Student: The target is the sulfur carrier protein ThiS from Bacteroidota: MNVIVNNKTVELPDAAGINALLAQLNITSPQGIAIAINEQVLPKSEWESCTLKNNDAVLLIRATQGG

The starting antibody Fv, each chain numbered sequentially, is: VH: QVQLVQSGAEVKKPGASVKVSCKASGYTFTYIFIHWVRQAPGQGLEWMGETVLRVDFTTYNEKFKGKATMTRDTSTSTAYMELSSLRSEDTAVYYCTIDDGSYNALEYWGQGTLVTVSS VL: DIVMTQTPLSLSVTPGQPASISCRSSQSIDPNSPLGSLEWYLQKPGQSPKLLIYKVSNRASGVPDRFSGSGSGTGFTLKISRVEAEDVGVYYCFQLSVIPGTFGGGTKLEIK

Co-folded model of the target and the binder:
Amino acid sequence: MNVIVNNKTVELPDAAGINALLAQLNITSPQGIAIAINEQVLPKSEWESCTLKNNDAVLLIRATQGG
Amino acid sequence: QVQLVQSGAEVKKPGASVKVSCKASGYTFTYIFIHWVRQAPGQGLEWMGETVLRVDFTTYNEKFKGKATMTRDTSTSTAYMELSSLRSEDTAVYYCTIDDGSYNALEYWGQGTLVTVSS
Amino acid sequence: DIVMTQTPLSLSVTPGQPASISCRSSQSIDPNSPLGSLEWYLQKPGQSPKLLIYKVSNRASGVPDRFSGSGSGTGFTLKISRVEAEDVGVYYCFQLSVIPGTFGGGTKLEIK
Repeated sequence: MNVIVNNKTVELPDAAGINALLAQLNITSPQGIAIAINEQVLPKSEWESCTLKNNDAVLLIRATQGG
Repeated sequence: QVQLVQSGAEVKKPGASVKVSCKASGYTFTYIFIHWVRQAPGQGLEWMGETVLRVDFTTYNEKFKGKATMTRDTSTSTAYMELSSLRSEDTAVYYCTIDDGSYNALEYWGQGTLVTVSS
Repeated sequence: DIVMTQTPLSLSVTPGQPASISCRSSQSIDPNSPLGSLEWYLQKPGQSPKLLIYKVSNRASGVPDRFSGSGSGTGFTLKISRVEAEDVGVYYCFQLSVIPGTFGGGTKLEIK
């Protein structure tokens, strides 16, 4: 499936979660990153349970450490 | 073509507030980051913070937390920065600038807004 | 905060001659950051800054090929192969891979 990450298309396995997205982007330490999906911030507590859908609009956002 | 148009120059007394606007047009991507950068007279550039036009998320340089409030109105493609409790050292040109995802850099800059704080 | 140290503070260059500007960061700049890396800006007299180089070495649209960027880790360089009169202004390096974003102190380029 395809998602859009910061306005660029990224190919992922079907039913991929946030960890699969981060791995695809070669992000090994997600400190200082916030994520929004379809214009809504996804709290870090919800990352593990989130399943991405085809054509989801994902935004990686700079965040302060501890935020 | 992407353009950023800022509100006009302001002269304020110490203790007042000012709200600078930055209207974006001509961008094509869903998500854009709008940054604010200041330049005191004869000085270098200083990053103040960023906001996302379509997401309610703003990140401040800690130095300006409590001084600056950055907001946006998605329906008018306009970002705002309010400076409170103005002091003479807040005299500067304030730029808005956009990262529209093309380069992940500050590609488009407004013309700047001079804010002068004098008694 | 990442401190960005530029050298020299100023350059006076004969037209047609090369120029080189150095930027050193107090911490390594992640070249693979999804939100940006090391950038160079030019502020011509009386103008807003303009993007020259993004992601260390990529020229922005409309930037002449006499400008090139290089570096890795904590050391970065902007080169102008043949300086022209229109290149006068103050050059800044910048990072925003780590908040807060930080500019270098600037390097003023003048024509001799």

Tutor: All structures and binding effects here are model predictions, not experimental findings.

Student: Tell me whether light L35G + light I99R affects how the binder binds the target.

Tutor: It seems to: predicted binding weakens sharply, so the starting design remains the incumbent. Light Leu35 rests on target Leu60 and Arg62, with a backbone hydrogen bond to the latter, while light Ile99 touches target Arg62 and Ala63. The mutant cannot be placed reliably. Lost packing or a positive charge beside target Arg62 could be responsible.

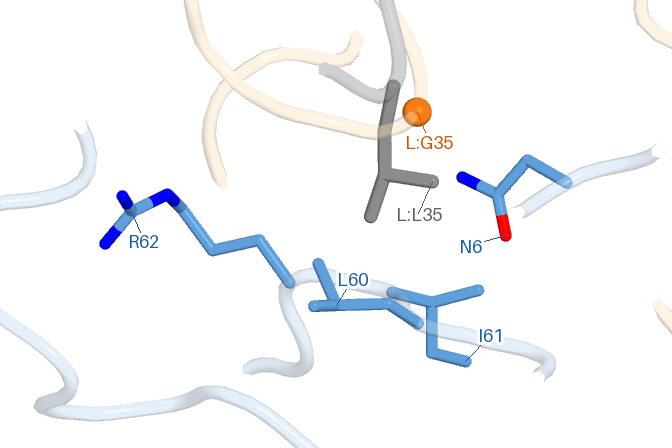
Light L35G near target Leu60, Ile61 and Arg62, with the old side chain gray, the new residue orange and the target blue. Here and below, any dashes link polar atoms that lie close in one sampled model; the description keeps to bonds found in a majority of the models.

Student: Verdict on heavy F33L + light L35F?

Tutor: Neutral in the prediction, so the incumbent stays. Heavy Phe33 covers target Leu59 and Ile61, whereas leucine only grazes target Arg62. Light Phe35 keeps the backbone bond and adds target Ile33 and Ile61, so a gain may offset a loss.

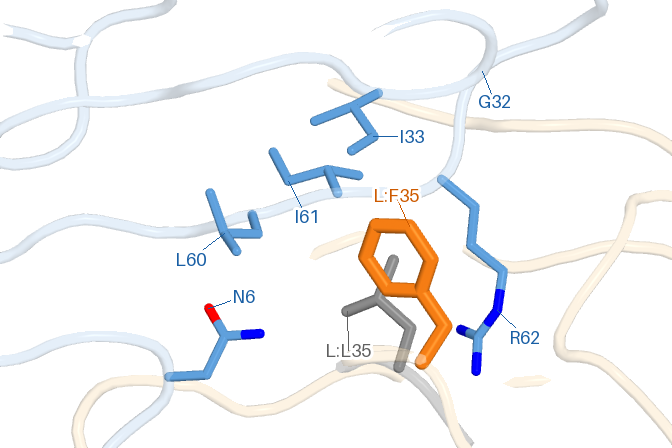
Light L35F beside target Ile33, Leu60, Ile61 and Arg62.

Student: Would you expect heavy F57Y to help this binder engage the target?

Tutor: No, predicted engagement seems unaffected, and phenylalanine stays. Both rings lie against target Ala34, Ile61 and Ala63. Tyrosine also reaches target Val41, but its hydroxyl apparently offers this nonpolar patch little.

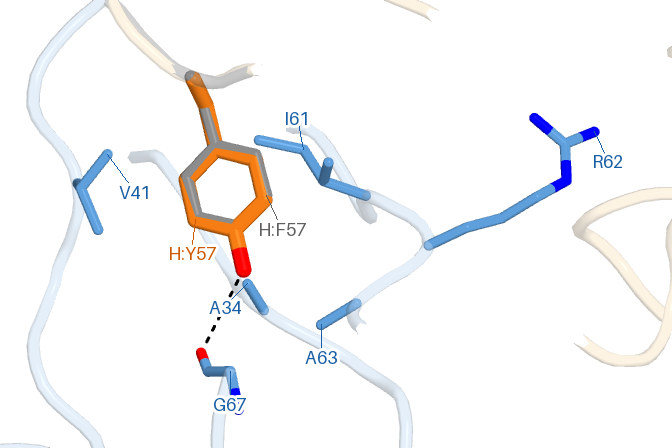
Heavy F57Y among target Ala34, Val41, Ile61 and Ala63.

Student: Tell me whether light L96N + light I99V affects binding.

Tutor: It seems to: predicted binding improves, and this mutant becomes the incumbent. Light Asn96 preserves leucine's packing and backbone bond with target Arg62. Light Val99 retains target Arg62 and Ala63 and adds Thr64, while heavy Thr59 settles against the first two. The smaller valine may allow a closer fit, though neither substitution can be credited alone.

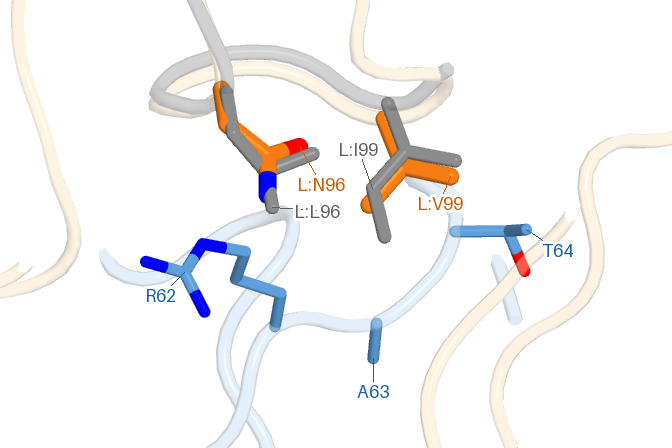
Light L96N + light I99V with target Arg62, Ala63 and Thr64.

Student: Verdict on heavy V52P?

Tutor: Predicted to be beneficial, and it is carried forward. Proline covers target Leu59 and Ile61 just as valine does. Heavy Tyr31 gains a hydrogen bond to target Glu39 and heavy Val55 reaches target Ile61, although other contacts go, including heavy Asp99's salt bridge to target Arg62. Proline may stiffen the loop in a useful shape while remaining nonpolar.

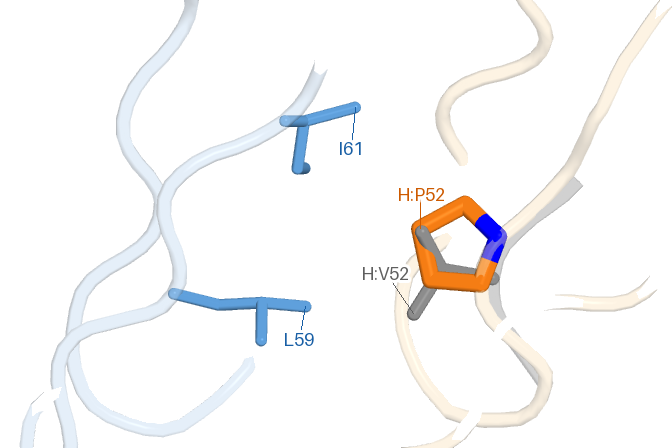
Heavy V52P against target Leu59 and Ile61.

Student: Would you expect light P34F to help?

Tutor: No, modelled engagement is about the same, so proline stays. The ring trades proline's contact with target Ile27 for target Val5, Asn6, Leu25 and Leu60, while heavy Val55 leaves target Ile61. Touching more residues need not improve a design.

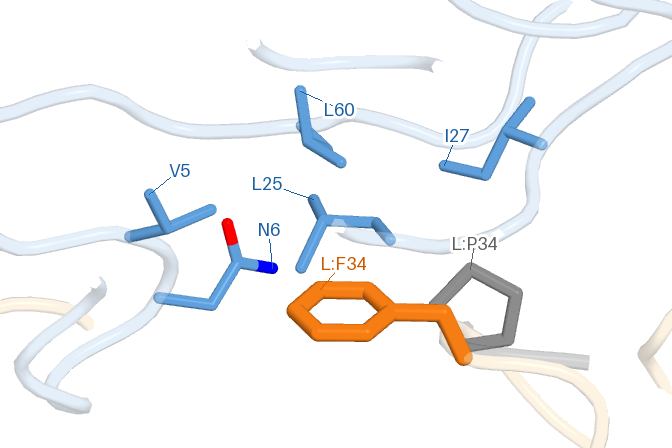
Light P34F with target Val5, Asn6, Leu25, Ile27 and Leu60.

Student: Does heavy F29Y + heavy D56L affect binding?

Tutor: It doesn't appear to in the prediction, and neither is kept. Either ring at heavy 29 leans on target Asn7, and either residue at heavy 56 merely brushes target Val41, so the new chemistry probably has little to act on.

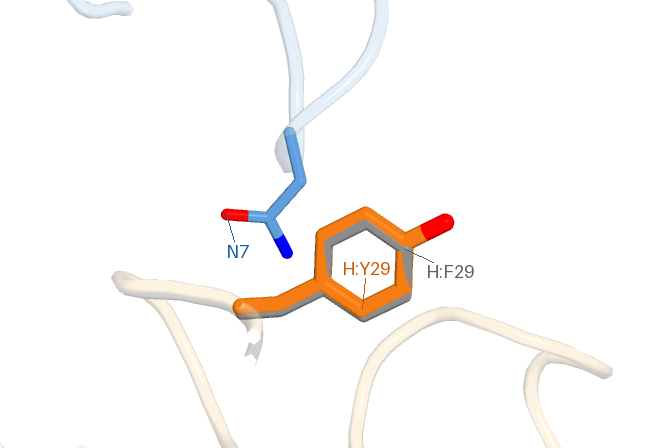
Heavy F29Y beside target Asn7.

Student: Verdict on heavy F33M + light G36D?

Tutor: Detrimental, as modelled, so the incumbent stands. Light Asp36 forms a salt bridge with target Arg62, which glycine hardly reaches. But heavy Met33 gives up the ring's packing on target Leu59 and Ile61, and heavy Tyr31 loses hold of target Glu39. Those losses may outweigh the new charge pair.

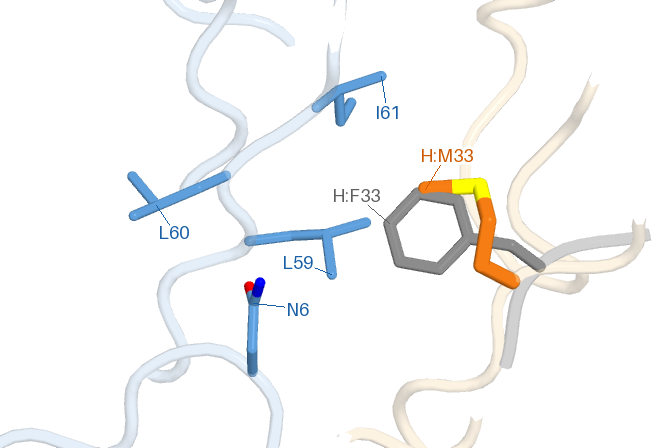
Heavy F33M near target Leu59, Leu60 and Ile61.

Student: Would you expect heavy F57W + light L35F to help?

Tutor: No, it is expected to hinder engagement and is dropped. Heavy Trp57 keeps phenylalanine's partners and adds a hydrogen bond to the backbone of target Arg62. Light Phe35 gains target Ile61 but this time loses its own backbone bond to target Arg62. Two enlarged side chains may be too much around one strand.

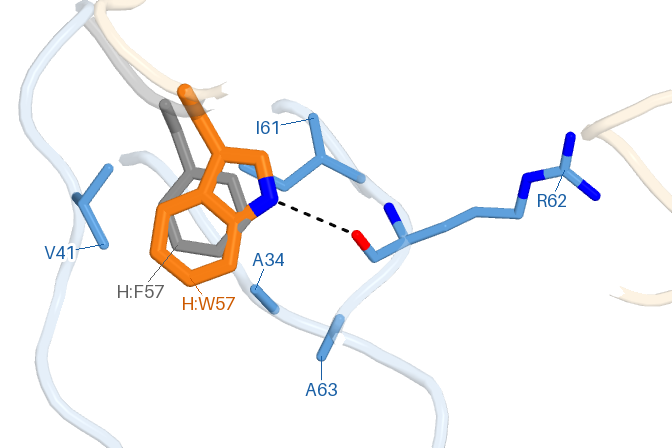
Heavy F57W among target Ala34, Val41, Ile61, Arg62 and Ala63.

Student: Tell me whether heavy L53P + light V99L affects binding.

Tutor: It seems to: computed binding weakens greatly, and both are discarded. Heavy Pro53 meets target Leu59, where leucine has no steady contact, but light Leu99 loses target Arg62. Heavy Phe29 and Tyr31 also let go of target Asn7 and Glu39, respectively. Consecutive prolines may distort the heavy loop, or leucine may fit valine's place poorly.

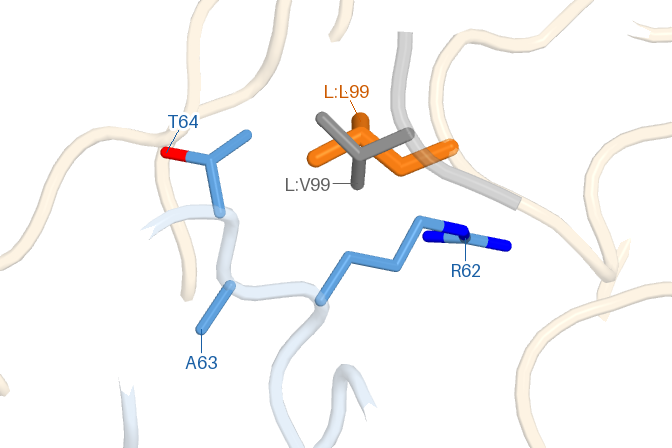
Light V99L beside target Arg62, Ala63 and Thr64.

Student: Verdict on heavy F33R + light P34V?

Tutor: Strongly detrimental in the prediction, so the incumbent holds. Heavy Arg33 replaces aromatic packing on target Leu59 and Ile61 with a positive charge near target Arg62, which probably repels it. Light Val34 only skims its neighbors, including proline's partner, target Ile27, and may add to the cost.

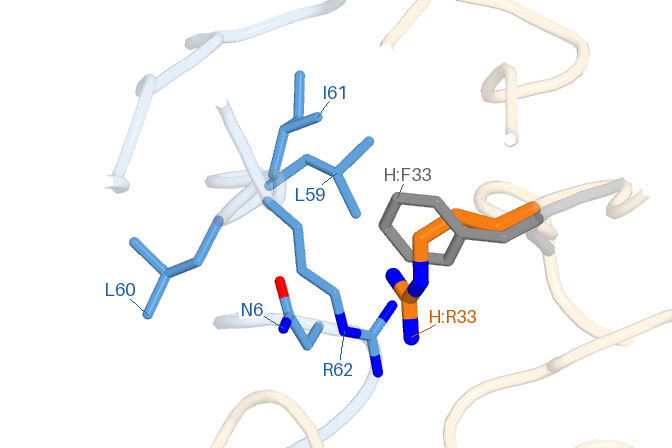
Heavy F33R near target Leu59, Ile61 and Arg62.

Student: Would you expect heavy V55N + light V99E to help?

Tutor: No, it is predicted to hinder engagement severely, and both valines stay. Heavy Val55 lies on target Ala36, Glu39 and Ile61, and light Val99 on target Arg62, Ala63 and Thr64. The mutant has no trustworthy pose to inspect, but burying polar groups there may be costly, even with an arginine near the glutamate.

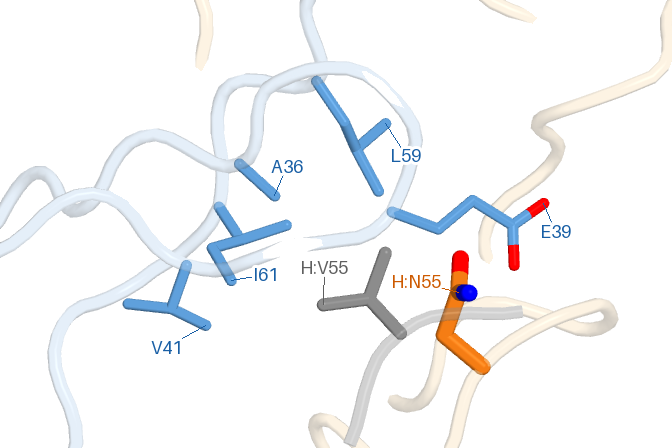
Heavy V55N with target Ala36, Glu39 and Ile61.

Student: Does heavy P52S + heavy R54Y affect binding?

Tutor: It seems to: predicted binding is far weaker, so neither is adopted. Small, polar heavy Ser52 loses proline's packing on target Leu59 and Ile61. Heavy Tyr54 still touches target Glu39 but cannot replace arginine's salt bridge, and heavy Tyr31 loses that glutamate too. Either substitution could account for the decline.

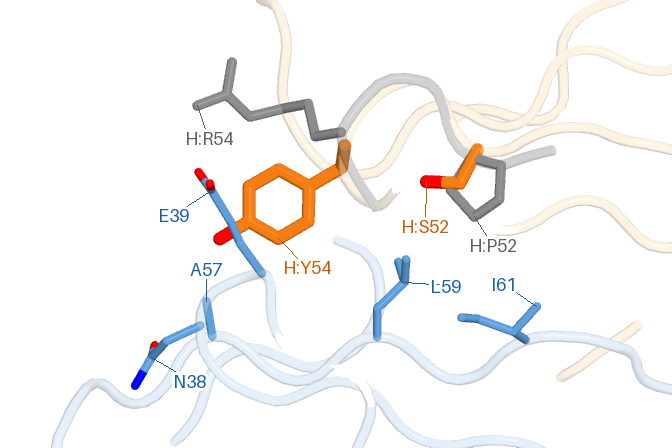
Heavy P52S + heavy R54Y near target Glu39, Leu59 and Ile61.

Student: Verdict on heavy I32V + light P31I?

Tutor: Beneficial, as computed, making this the incumbent. Neither position contacts the target steadily, before or after. Elsewhere, heavy Asn104 gains a hydrogen bond to target Arg62, and target Ile61 gains light Leu35 while losing heavy Val55. The loops may shift, but the contacts do not establish a cause.

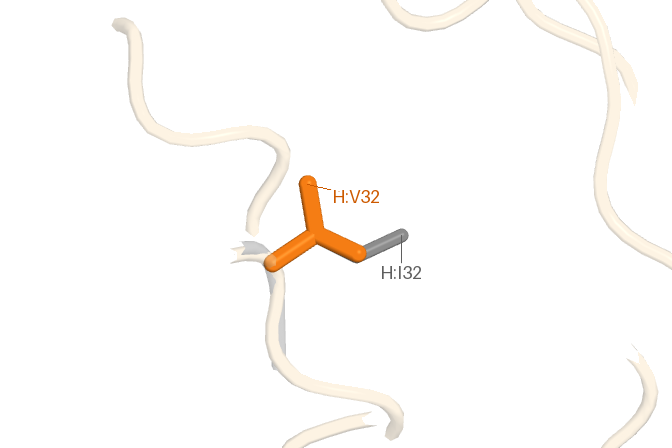
Heavy I32V, with no target residue near enough to draw.

Student: Would you expect light L35Y to help?

Tutor: No, modelled engagement is much poorer, so leucine stays. Tyrosine still lies against target Leu60, Ile61 and Arg62, but the backbone bond to Arg62 disappears. Heavy Phe33 and Glu50 also lose packing on target Ile61 and Arg62, respectively. Since phenylalanine can keep that bond in one mutant, the trouble may be bulk combined with the hydroxyl.

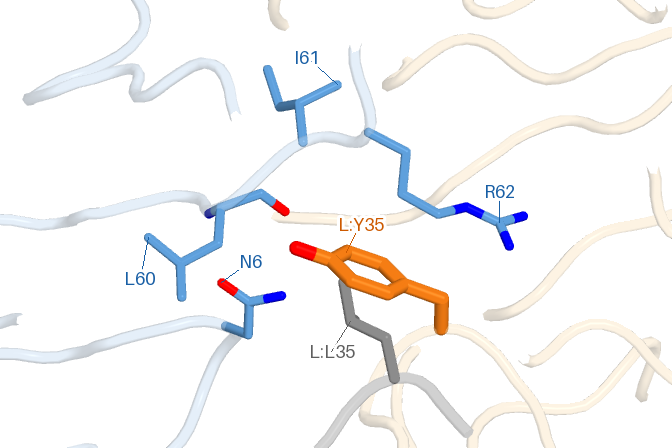
Light L35Y near target Leu60, Ile61 and Arg62, with the old binder laid onto the new pose.

Student: Tell me whether heavy G101P + light S37R affects binding.

Tutor: It seems to: predicted binding weakens, and the incumbent remains. Heavy Gly101 grazes target Asn7, while proline sits against target Asn6. Light Arg37 puts a positive charge by target Arg62, which serine scarcely meets, and heavy Tyr31 loses its bond to target Glu39. Repulsion and a reshaped loop are both plausible.

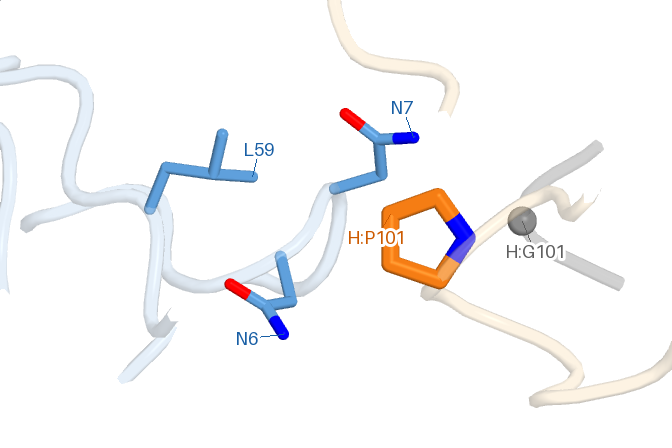
Heavy G101P near target Asn6, Asn7 and Leu59.

Student: Verdict on heavy Y31L + heavy D56V?

Tutor: Predicted to be highly detrimental, so it is set aside. Heavy Tyr31 makes a backbone bond to target Asn7, bonds to target Glu39 and covers target Ala57 and Leu59. Leucine retains only a glancing contact with that asparagine. Heavy 56 stays marginal to target Val41, so losing tyrosine is the likelier cause, though it is not isolated.

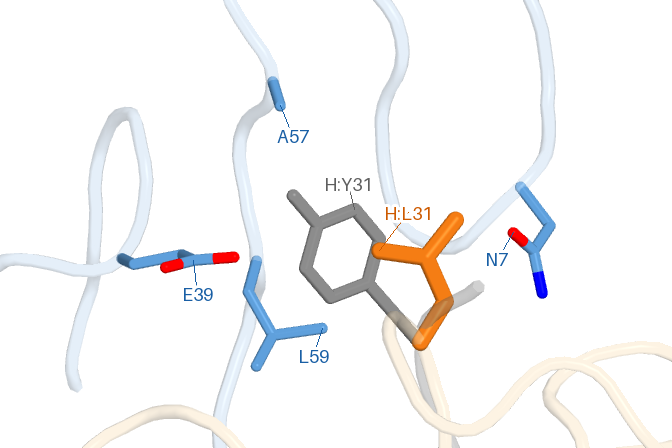
Heavy Y31L with target Asn7, Glu39, Ala57 and Leu59.

Student: Which design comes out best overall?

Tutor: The one carrying heavy I32V + V52P and light P31I + L96N + I99V. It has a confidently modelled interface and is predicted to bind far better than the start: VH: QVQLVQSGAEVKKPGASVKVSCKASGYTFTYVFIHWVRQAPGQGLEWMGETPLRVDFTTYNEKFKGKATMTRDTSTSTAYMELSSLRSEDTAVYYCTIDDGSYNALEYWGQGTLVTVSS VL: DIVMTQTPLSLSVTPGQPASISCRSSQSIDINSPLGSLEWYLQKPGQSPKLLIYKVSNRASGVPDRFSGSGSGTGFTLKISRVEAEDVGVYYCFQNSVVPGTFGGGTKLEIK

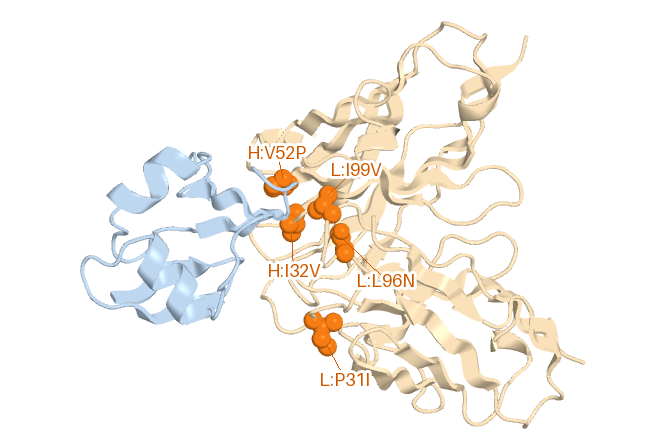
The final complex, with the target pale blue, the binder pale orange and side chains that differ from the start as orange spheres.

Student: What does this target want from a binder?

Tutor: The predictions favor nonpolar cover for the target strand from Leu59 to Arg62: phenylalanine at heavy 33, proline at heavy 52, valine at heavy 55, phenylalanine or tyrosine at heavy 57, and leucine at light 35 with its backbone bond intact. Compact valine at light 99 covers the strand's end. They also favor complementary partners for the charges: heavy Tyr31 and Arg54 for target Glu39, and heavy Glu50, Thr59 and Asn104 plus light Asn96 for target Arg62.

They disfavor tyrosine at light 35 and, less certainly because the substitutions come in pairs, positive charge near target Arg62, polar replacements at the nonpolar contacts, and removing the partners of target Glu39.